Side-chain swaps in a minibinder for a MepB family protein

The target is a MepB family protein from Flavobacteriaceae bacterium.

Target sequence: MNNSALFTHQTITLISALTNTHFSEITEFIIEKESQKYKACSLKLKEKQIIYRHAHTTPKKVGQFVTFWKRDTNKQTAPLSESDTFDYFIIVTEKDTNIGYFKFPKLILIEKGIISSEHKEGKRGFRVYPPWDIASNKQALNTQKWQLNYFVQSSKNQNYSND

Starting binder sequence: MSEAEEARRDYRIVARILGERGAKKELIRILKSLIKELKKYKKGSLEYELLKDAIKMYMRELRK

Co-folded model of the target and the binder:
């Protein structure tokens, strides 16, 4: 990202609006070197360490794709692991006029095999299924069901956000 | 996606959440911060010119 000041101010403002938090609650903001098409950054929101991404629609598939990987010491891509420090993975989704985000605690990502554990290698990317995406196969439906427990619709729900 | 297109998308998302008045208020806050940061860079440098272009783009969006 050639203009880090622009990216920083835009992203902090967007996160503040999405999560309904004051922008001063966002600290330790770091632009990631890679995965920038997914608006990749990390931050603290209050006292919680956040990994942040925007997911993207892709042709021919329901759901939205997001990358979630790091470089290892050999400069190869690798899934994140249990030993990586963060509290939540926030993934923003948008389609038409719908917007919202998933807030996945680290534990569910381990449980679902997205993060590497002793027992299995994690993933370098995966699909999320916000409520407006109509999953049509059994695997996608099962995935959507558990993911929606962590979904927050960022539409206005208070009267003072409308005129 | 260019930086301008990304910024317009982000602004539209903020406007959907906060309303047009709320989004303009945030856009003004961003503009003030960018102008303040512009003073940190040498005129004519790459960083200065990129930031100046970002300020111009945000001012166009504000006029809408």
């Amino acid at each position: 990202m050639n203009n880090s000041a622009l990216f920083t101010h835009q992203t902090i403002t967007l996160i503040s609006a999405l999560t309904n938090t004051h922008f001063s609650e966002i600290t330790e903001f770091i632009i990631e070197k890679e995965s920038q098409k997914y608006k990749a950054c990390s931050l603290k929101l209050k006292e919680k360490q956040i990994i942040y991404r925007h997911a993207h629609t892709t042709p021919k598939k329901v759901g939205q794709f997001v990358t979630f990987w790091k470089r290892d010491t050999n400069k190869q891509t690798a899934p994140l692991s249990e030993s990586d420090t963060f509290d939540y993975f926030i993934i923003v989704t948008e389609k038409d006029t719908n917007i919202g985000y998933f807030k996945f605690p680290k534990l569910i990502l381990i449980e679902k095999g997205i993060i590497s554990s002793e027992h299995k290698e994690g993933k370098r990317g995966f699909r999320v299924y916000p409520p407006w995406d109509i999953a049509s196969n059994k695997q996608a439906l099962n995935t959507q069901k558990w993911q929606l427990n962590y979904f927050v619709q960022s539409s206005k729900n208070q009267n003072y956000s409308n005129d | 996606m260019s930086e301008a297109e990304e910024a317009r998308r982000d602004y539209r998302i903020v406007a959907r959440i906060l309303g047009e008045r709320g989004a303009k208020k945030e856009l003004i806050r961003i503009l003030k911060s960018l102008i303040k940061e512009l003073k940190k860079y040498k005129k004519g440098s790459l960083e200065y010119e990129l930031l100046k272009d970002a300020i111009k783009m945000y001012m166009r969006e504000l006029r809408k």

All structures and binding effects here are inferred by computation, not observed in experiments.

Would p.Glu26Leu hurt binding relative to the starting design, our first incumbent? Binder Glu26, in helix 2, rests against target Thr13.

Result: Yes, it is predicted to hurt badly. The variant has no reliable placement on the target. Leucine may be too greasy for a position beside a polar threonine.

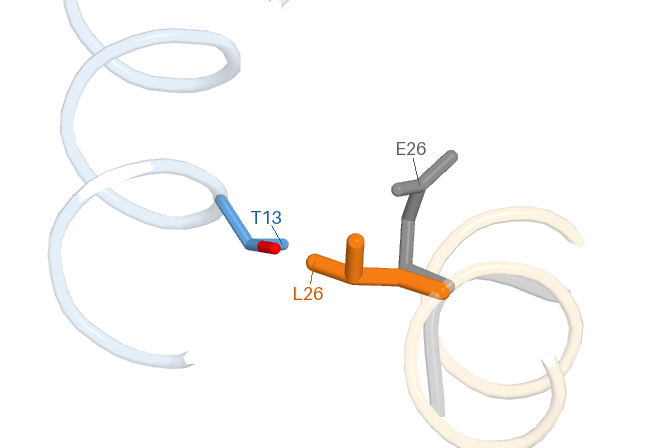
The p.Glu26Leu swap overlaid on the incumbent's pose near target Thr13, with the old side chain gray, the new one orange and the target blue. Dashes in these pictures mark polar contacts in a single prediction; the discussion ignores those that don't recur across predictions.

Does p.Arg29Lys improve binding? Binder Arg29, in helix 2, lies against target Phe23.

Result: No, a large regression is predicted, with no dependable bound structure. Lysine keeps the charge, so arginine's flat guanidinium group may be what suits the aromatic ring.

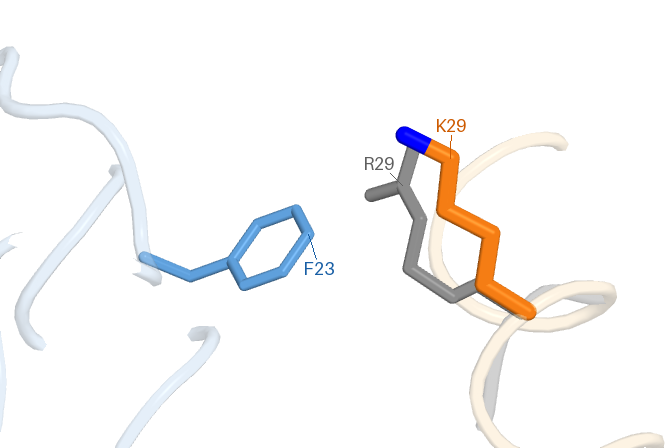
The p.Arg29Lys swap overlaid on the incumbent's pose, with target Phe23.

Is p.Ile30Thr bad news for binding? Binder Ile30, in helix 2, touches target His9 and Thr13.

Result: No, good news: predicted binding rises, and this variant becomes the incumbent. Thr30 hydrogen-bonds to target Thr13, suggesting that a small polar group suits this patch. Binder Glu3 gains contact with target Asn2 and Asn3, and binder Ala7 with target Leu6, though binder Glu6 loses its salt bridge to target Lys39.

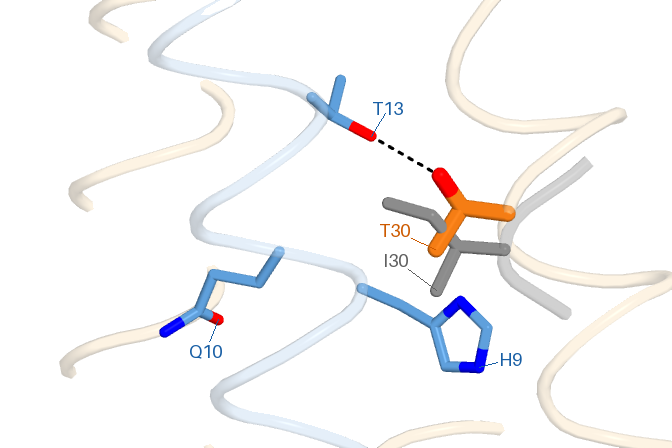
The p.Ile30Thr swap with target His9, Gln10 and Thr13.

Would p.Glu3Asp + p.Leu18Phe weaken the binder's hold? In helix 1, Glu3 touches target Asn2 and Asn3 and hydrogen-bonds to their backbone, while binder Leu18 meets target Ala17, Gln158 and Tyr160.

Result: Yes, it should weaken it greatly. No convincing complex emerges. Aspartate may fall short of the backbone, or phenylalanine may crowd its neighbors; the effects cannot be separated.

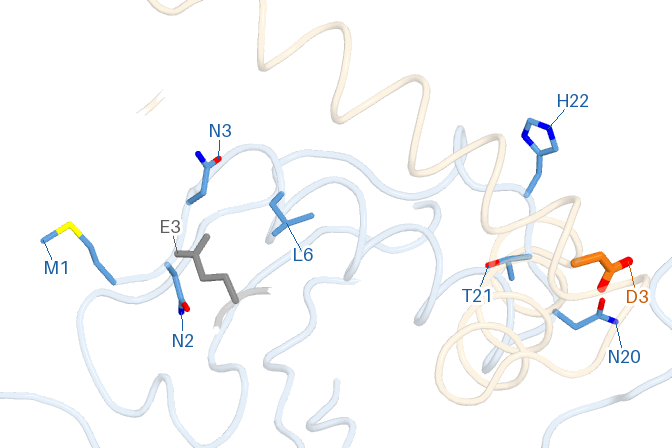
The p.Glu3Asp swap overlaid on the incumbent's pose, with target residues including Asn2, Asn3 and Leu6.

Is p.Ile13Leu an improvement? Binder Ile13, in helix 1, sits against target Leu14, Glu94 and Ile99.

Result: No, it is a predicted regression. Leucine keeps the two hydrophobic partners but loses target Glu94. The side chains are equal in size, so their branching probably matters.

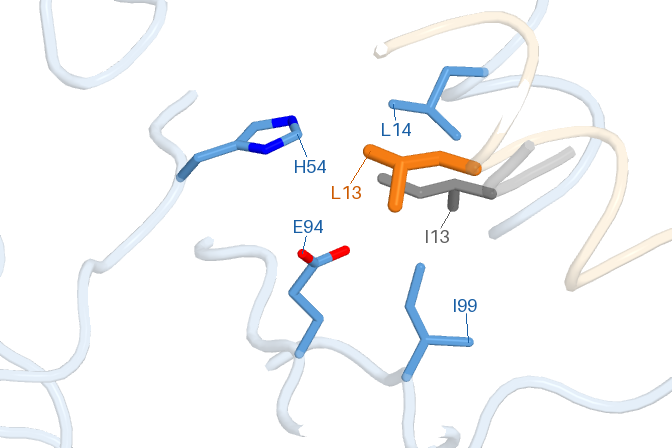
The p.Ile13Leu swap with target Leu14, His54, Glu94 and Ile99.

Does p.Ala7Ser + p.Lys25Leu spell trouble? Binder Ala7, in helix 1, touches target Leu6, and binder Lys25, in helix 2, touches target Tyr160.

Result: Yes, computed binding suffers heavily, and the binder cannot be placed with confidence. Serine's hydroxyl may suit the target leucine poorly, but losing the lysine could matter as much.

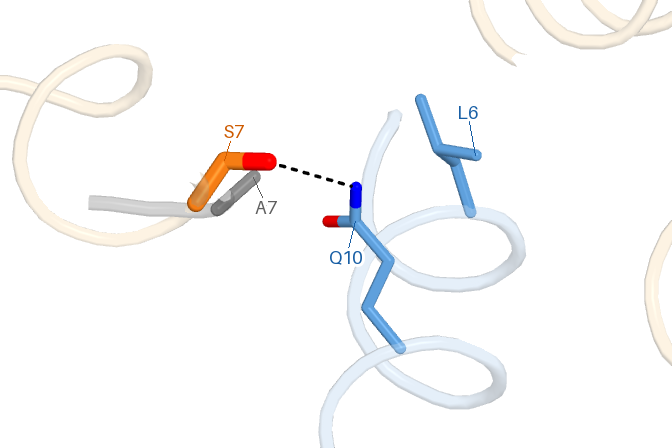
The p.Ala7Ser swap with target Leu6 and Gln10.

Would p.Ala54Arg hurt how the binder sticks? Its Ala54, in helix 3, nestles against target Leu6.

Result: Yes, it is expected to hurt severely. Arginine still touches that leucine, but binder Ala7 no longer does. Binder Glu3 loses its hydrogen bond to target Asn3, and binder Asp10 its packing against target Gln10. The long, charged side chain probably disturbs a close fit.

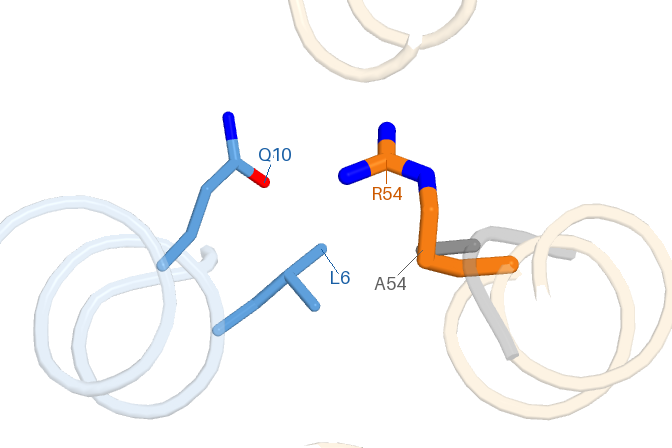
The p.Ala54Arg swap with target Leu6 and Gln10.

Does p.Glu6Leu + p.Leu18Met make a better binder? In helix 1, Glu6 currently has no stable partner, while Leu18 contacts target Ala17, Gln158 and Tyr160.

Result: No, the prediction is a steep regression, without a trustworthy binding arrangement. Removing a negative charge near target Lys39 could contribute, as could methionine's flexibility, but neither swap is tested alone.

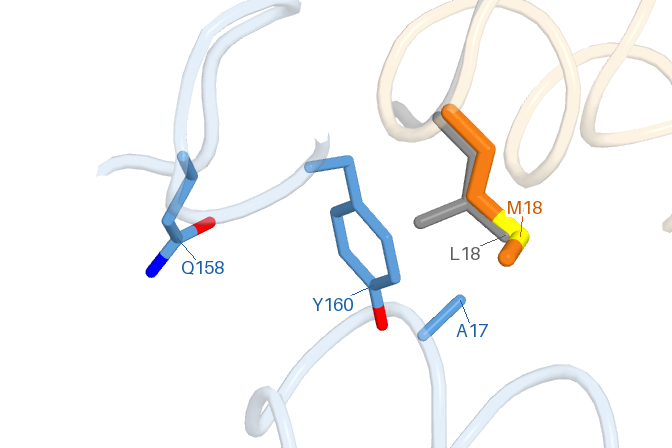
The p.Leu18Met swap with target Ala17, Gln158 and Tyr160.

Is p.Glu3Gln bad news? Binder Glu3 lies against target Asn2 and Asn3, hydrogen-bonding to the backbone of both.

Result: No, very good news: predicted binding rises sharply, making this the incumbent. Gln3 touches target Asn2, Asn3 and Leu6 and keeps the bond to Asn3. Binder Tyr41 and Leu51 now reach target Asn3, and binder Leu50 reaches target Asn2. A neutral amide may let this end of the target settle closer, outweighing the lost links from binder Ala7 to target Leu6 and binder Tyr58 to target Gln10.

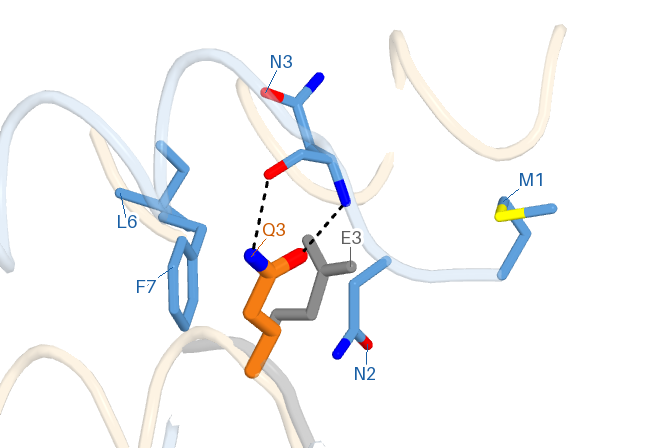
The p.Glu3Gln swap with target Met1, Asn2, Asn3, Leu6 and Phe7.

Would p.Gln3Leu loosen the binder's grip? Its Gln3 contacts target Asn2, Asn3 and Leu6, with a hydrogen bond to the Asn3 backbone.

Result: Yes, it should loosen it greatly. Leucine still touches target Asn3 and Leu6, but its side chain cannot hydrogen-bond, a likely cause. Binder Tyr41 and Glu47 also lose links to target Asn3, and binder Asp10 its hydrogen bond to target Gln10.

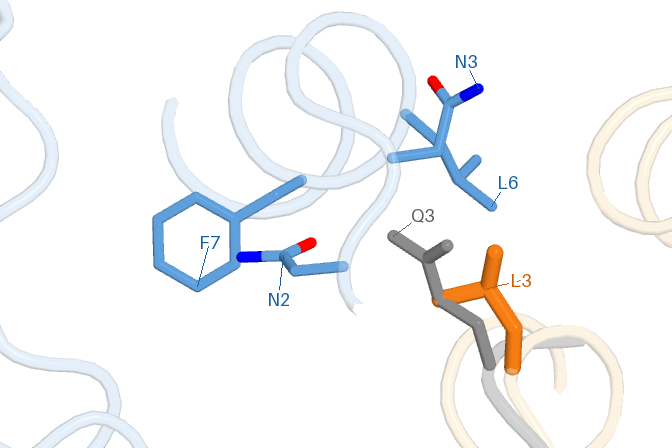
The p.Gln3Leu swap with target Asn2, Asn3, Leu6 and Phe7.

Does p.Lys52Tyr improve binding? Binder Lys52, in helix 3, makes no lasting contact with the target.

Result: No; predicted binding is about the same, and the incumbent stays. Tyrosine finds no steady partner either, which probably explains the tolerance, although binder Tyr41 loses contact with target Asn3.

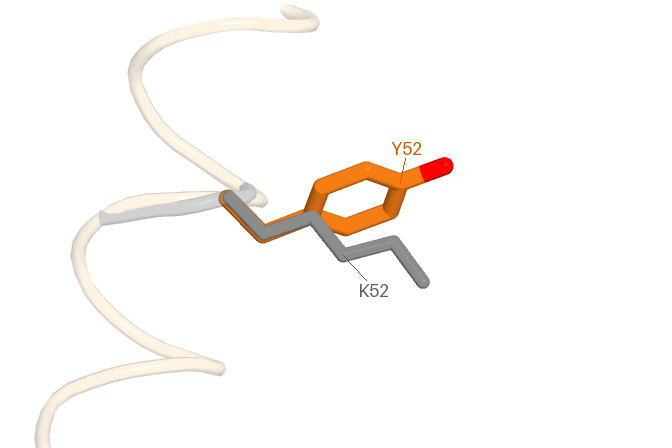
The p.Lys52Tyr swap, with no target residue near enough to draw.

Is p.Ala54Ile bad for binding? Binder Ala54 still sits against target Leu6.

Result: Yes, modelled binding suffers greatly. Isoleucine only grazes target Gln10, and binder Gln3 loses target Asn2 and Asn3, though binder Ser33 gains a hydrogen bond to target His9. With both charged and hydrophobic replacements faring badly, size is the likely problem.

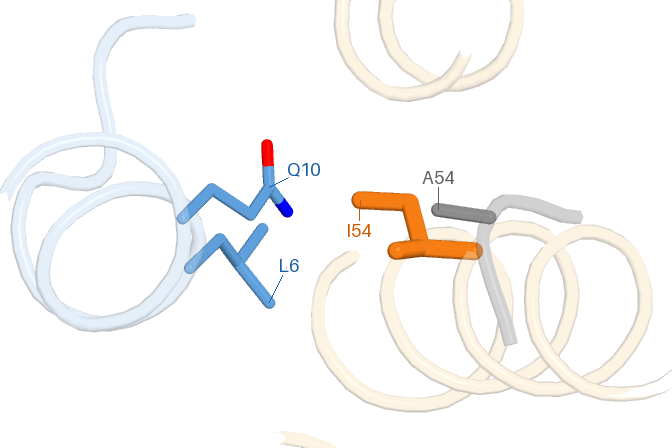
The p.Ala54Ile swap with target Leu6 and Gln10.

Would p.Arg16Glu hurt binding? Binder Arg16, in helix 1, leans on target Thr97.

Result: Yes, it is predicted to hurt. Glutamate touches target Thr97 and Ile99, while binder Val14 loses target Thr13. A negative charge may be unwelcome near target Glu94 and Asp96.

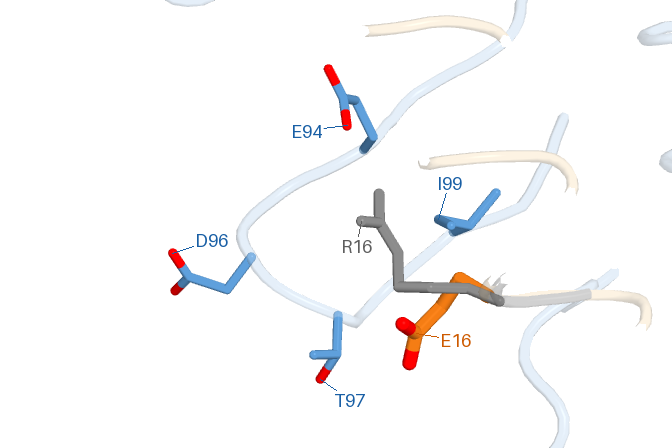
The p.Arg16Glu swap with target Glu94, Asp96, Thr97 and Ile99.

Does p.Gln3Glu + p.Asp10Leu represent an improvement? Binder Gln3 holds target Asn2, Asn3 and Leu6. Binder Asp10, also in helix 1, hydrogen-bonds to target Gln10, touches target Leu14 and forms a salt bridge with target Lys39.

Result: Yes, a predicted improvement, and both swaps enter the incumbent. Glu3 touches target Met1 and Asn2 and bonds to the backbone of target Asn2 and Asn3. Binder Leu10 rests on target Gln10, and binder Glu6 takes over the salt bridge. Binder Ala7 regains target Leu6, binder Thr30 trades its bond to target Thr13 for contact with His9, and binder Ile13 loses target Leu14 and Glu94.

Only Leu10 distinguishes this variant from the earlier p.Ile30Thr incumbent, so leucine appears to supply the gain, perhaps by favoring the helix and being easier to bury than aspartate.

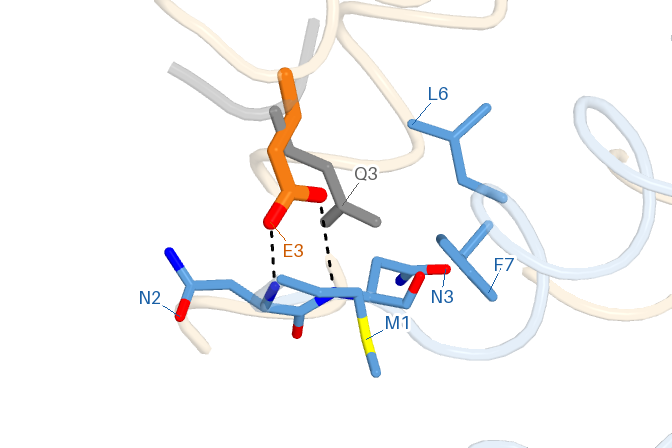
The p.Gln3Glu swap with target Met1, Asn2, Asn3, Leu6 and Phe7.

Is p.Thr30Tyr + p.Leu51Ser bad news? Binder Thr30 touches target His9, and binder Leu51, in helix 3, touches target Asn3.

Result: Yes, predicted binding falls steeply, leaving no credible docked arrangement. Tyrosine may crowd the target helix, or serine may offer too little packing surface.

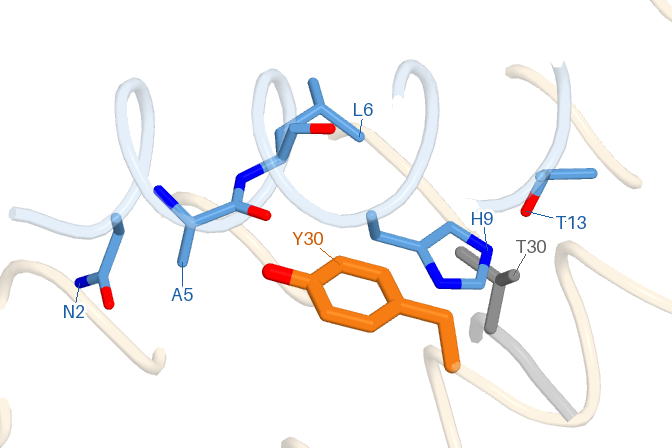
The p.Thr30Tyr swap with target Asn2, Ala5, Leu6, His9 and Thr13.

Would p.Ile17Val + p.Glu47Met weaken binding? Binder Ile17, in helix 1, contacts target Ala17, Leu18 and Ser154 and shares a backbone hydrogen bond with target Lys156. Binder Glu47, in helix 3, bonds through its backbone to target Asn3.

Result: Yes, it should weaken it severely. The binder's position becomes uncertain. Both backbone bonds remain chemically possible, so valine's shorter reach or the lost charge is a likelier cause.

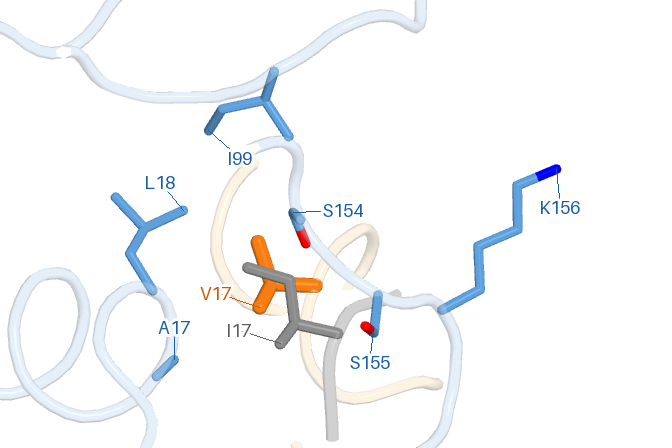
The p.Ile17Val swap with target residues including Ala17, Leu18, Ser154 and Lys156.

Is p.Arg16His an improvement? Binder Arg16 now hydrogen-bonds to the backbone of target Thr97.

Result: No, a large regression is computed. Histidine touches target Tyr160 instead, and binder Tyr58 loses target Leu6. Like glutamate, histidine may lack the reach and reliable positive charge that suit this site.

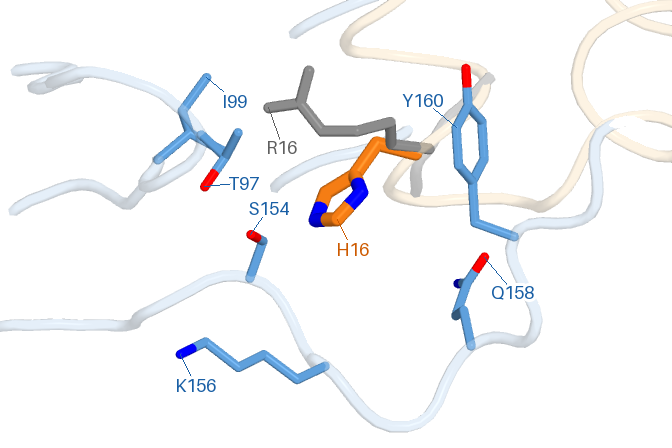
The p.Arg16His swap with target residues including Thr97, Ile99 and Tyr160.

Does p.Val14Ile spell trouble? Binder Val14, in helix 1, fits against target Thr13, Leu14 and Ala17.

Result: Yes, binding is expected to suffer greatly. Isoleucine loses target Ala17, and contacts shift elsewhere: target Leu6 exchanges binder Ala7 for Glu3 and Leu51, while binder Glu3 loses its bond to target Asn3. One extra carbon may be enough to unseat the helix.

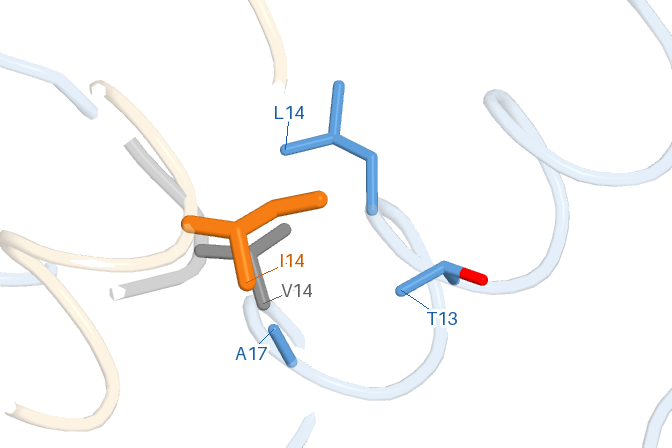
The p.Val14Ile swap with target Thr13, Leu14 and Ala17.

Would p.Arg16Tyr + p.Leu51Tyr hurt binding? Binder Arg16 bonds to the target's Thr97 backbone, and binder Leu51 lies against target Asn3.

Result: Yes, it is predicted to hurt badly, with no well-defined complex. Either rigid ring could fit poorly, though trouble at position 16 would agree with the other swaps there.

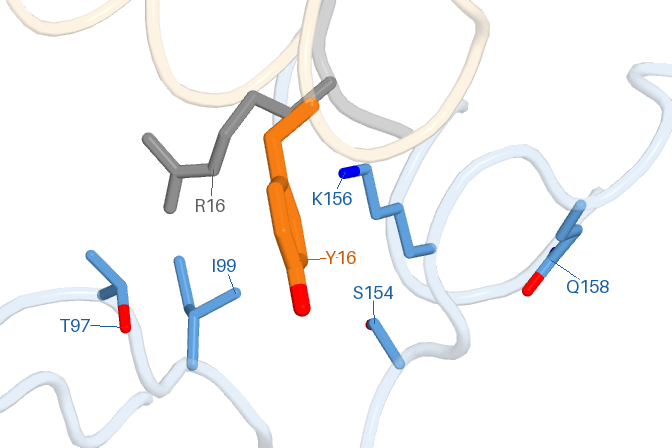
The p.Arg16Tyr swap with target Thr97, Ile99, Ser154, Lys156 and Gln158.

The best design overall carries p.Asp10Leu + p.Ile30Thr, with position 3 back at its original glutamate. It is predicted to bind far better than the starting design, through a confidently modelled interface.

Final binder sequence: MSEAEEARRLYRIVARILGERGAKKELIRTLKSLIKELKKYKKGSLEYELLKDAIKMYMRELRK

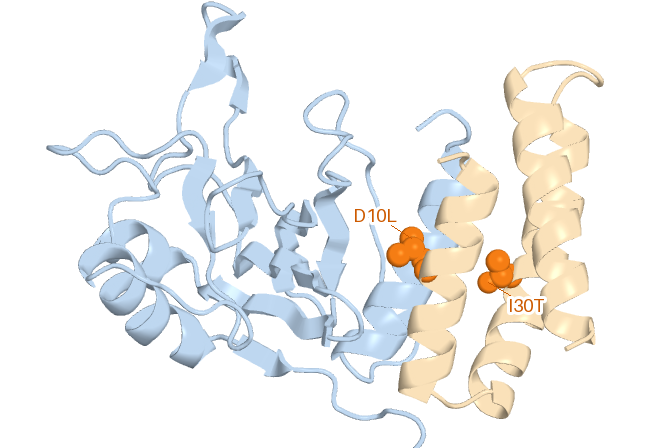
The final complex, with the target pale blue, the binder pale orange and the side chains changed from the start as orange spheres.

The predictions favor a close fit along the target helix that includes Leu6 through Leu18. On the binder, that means leucine over aspartate at 10, threonine over isoleucine at 30, isoleucine at 13, valine at 14 and a small alanine at 54. Binder Ile17, Leu18 and Leu51 also provide packing, though they are changed only in pairs.

Around this core, the predictions favor glutamate or glutamine at binder position 3 to hydrogen-bond with the target's N-terminal backbone, glutamate at 26, and arginines at 16 and 29, facing target Thr97 and Phe23 respectively. They argue against extra bulk at 14 or 54, leucine at 3 or 26, and assuming that a chemically similar side chain is a safe swap.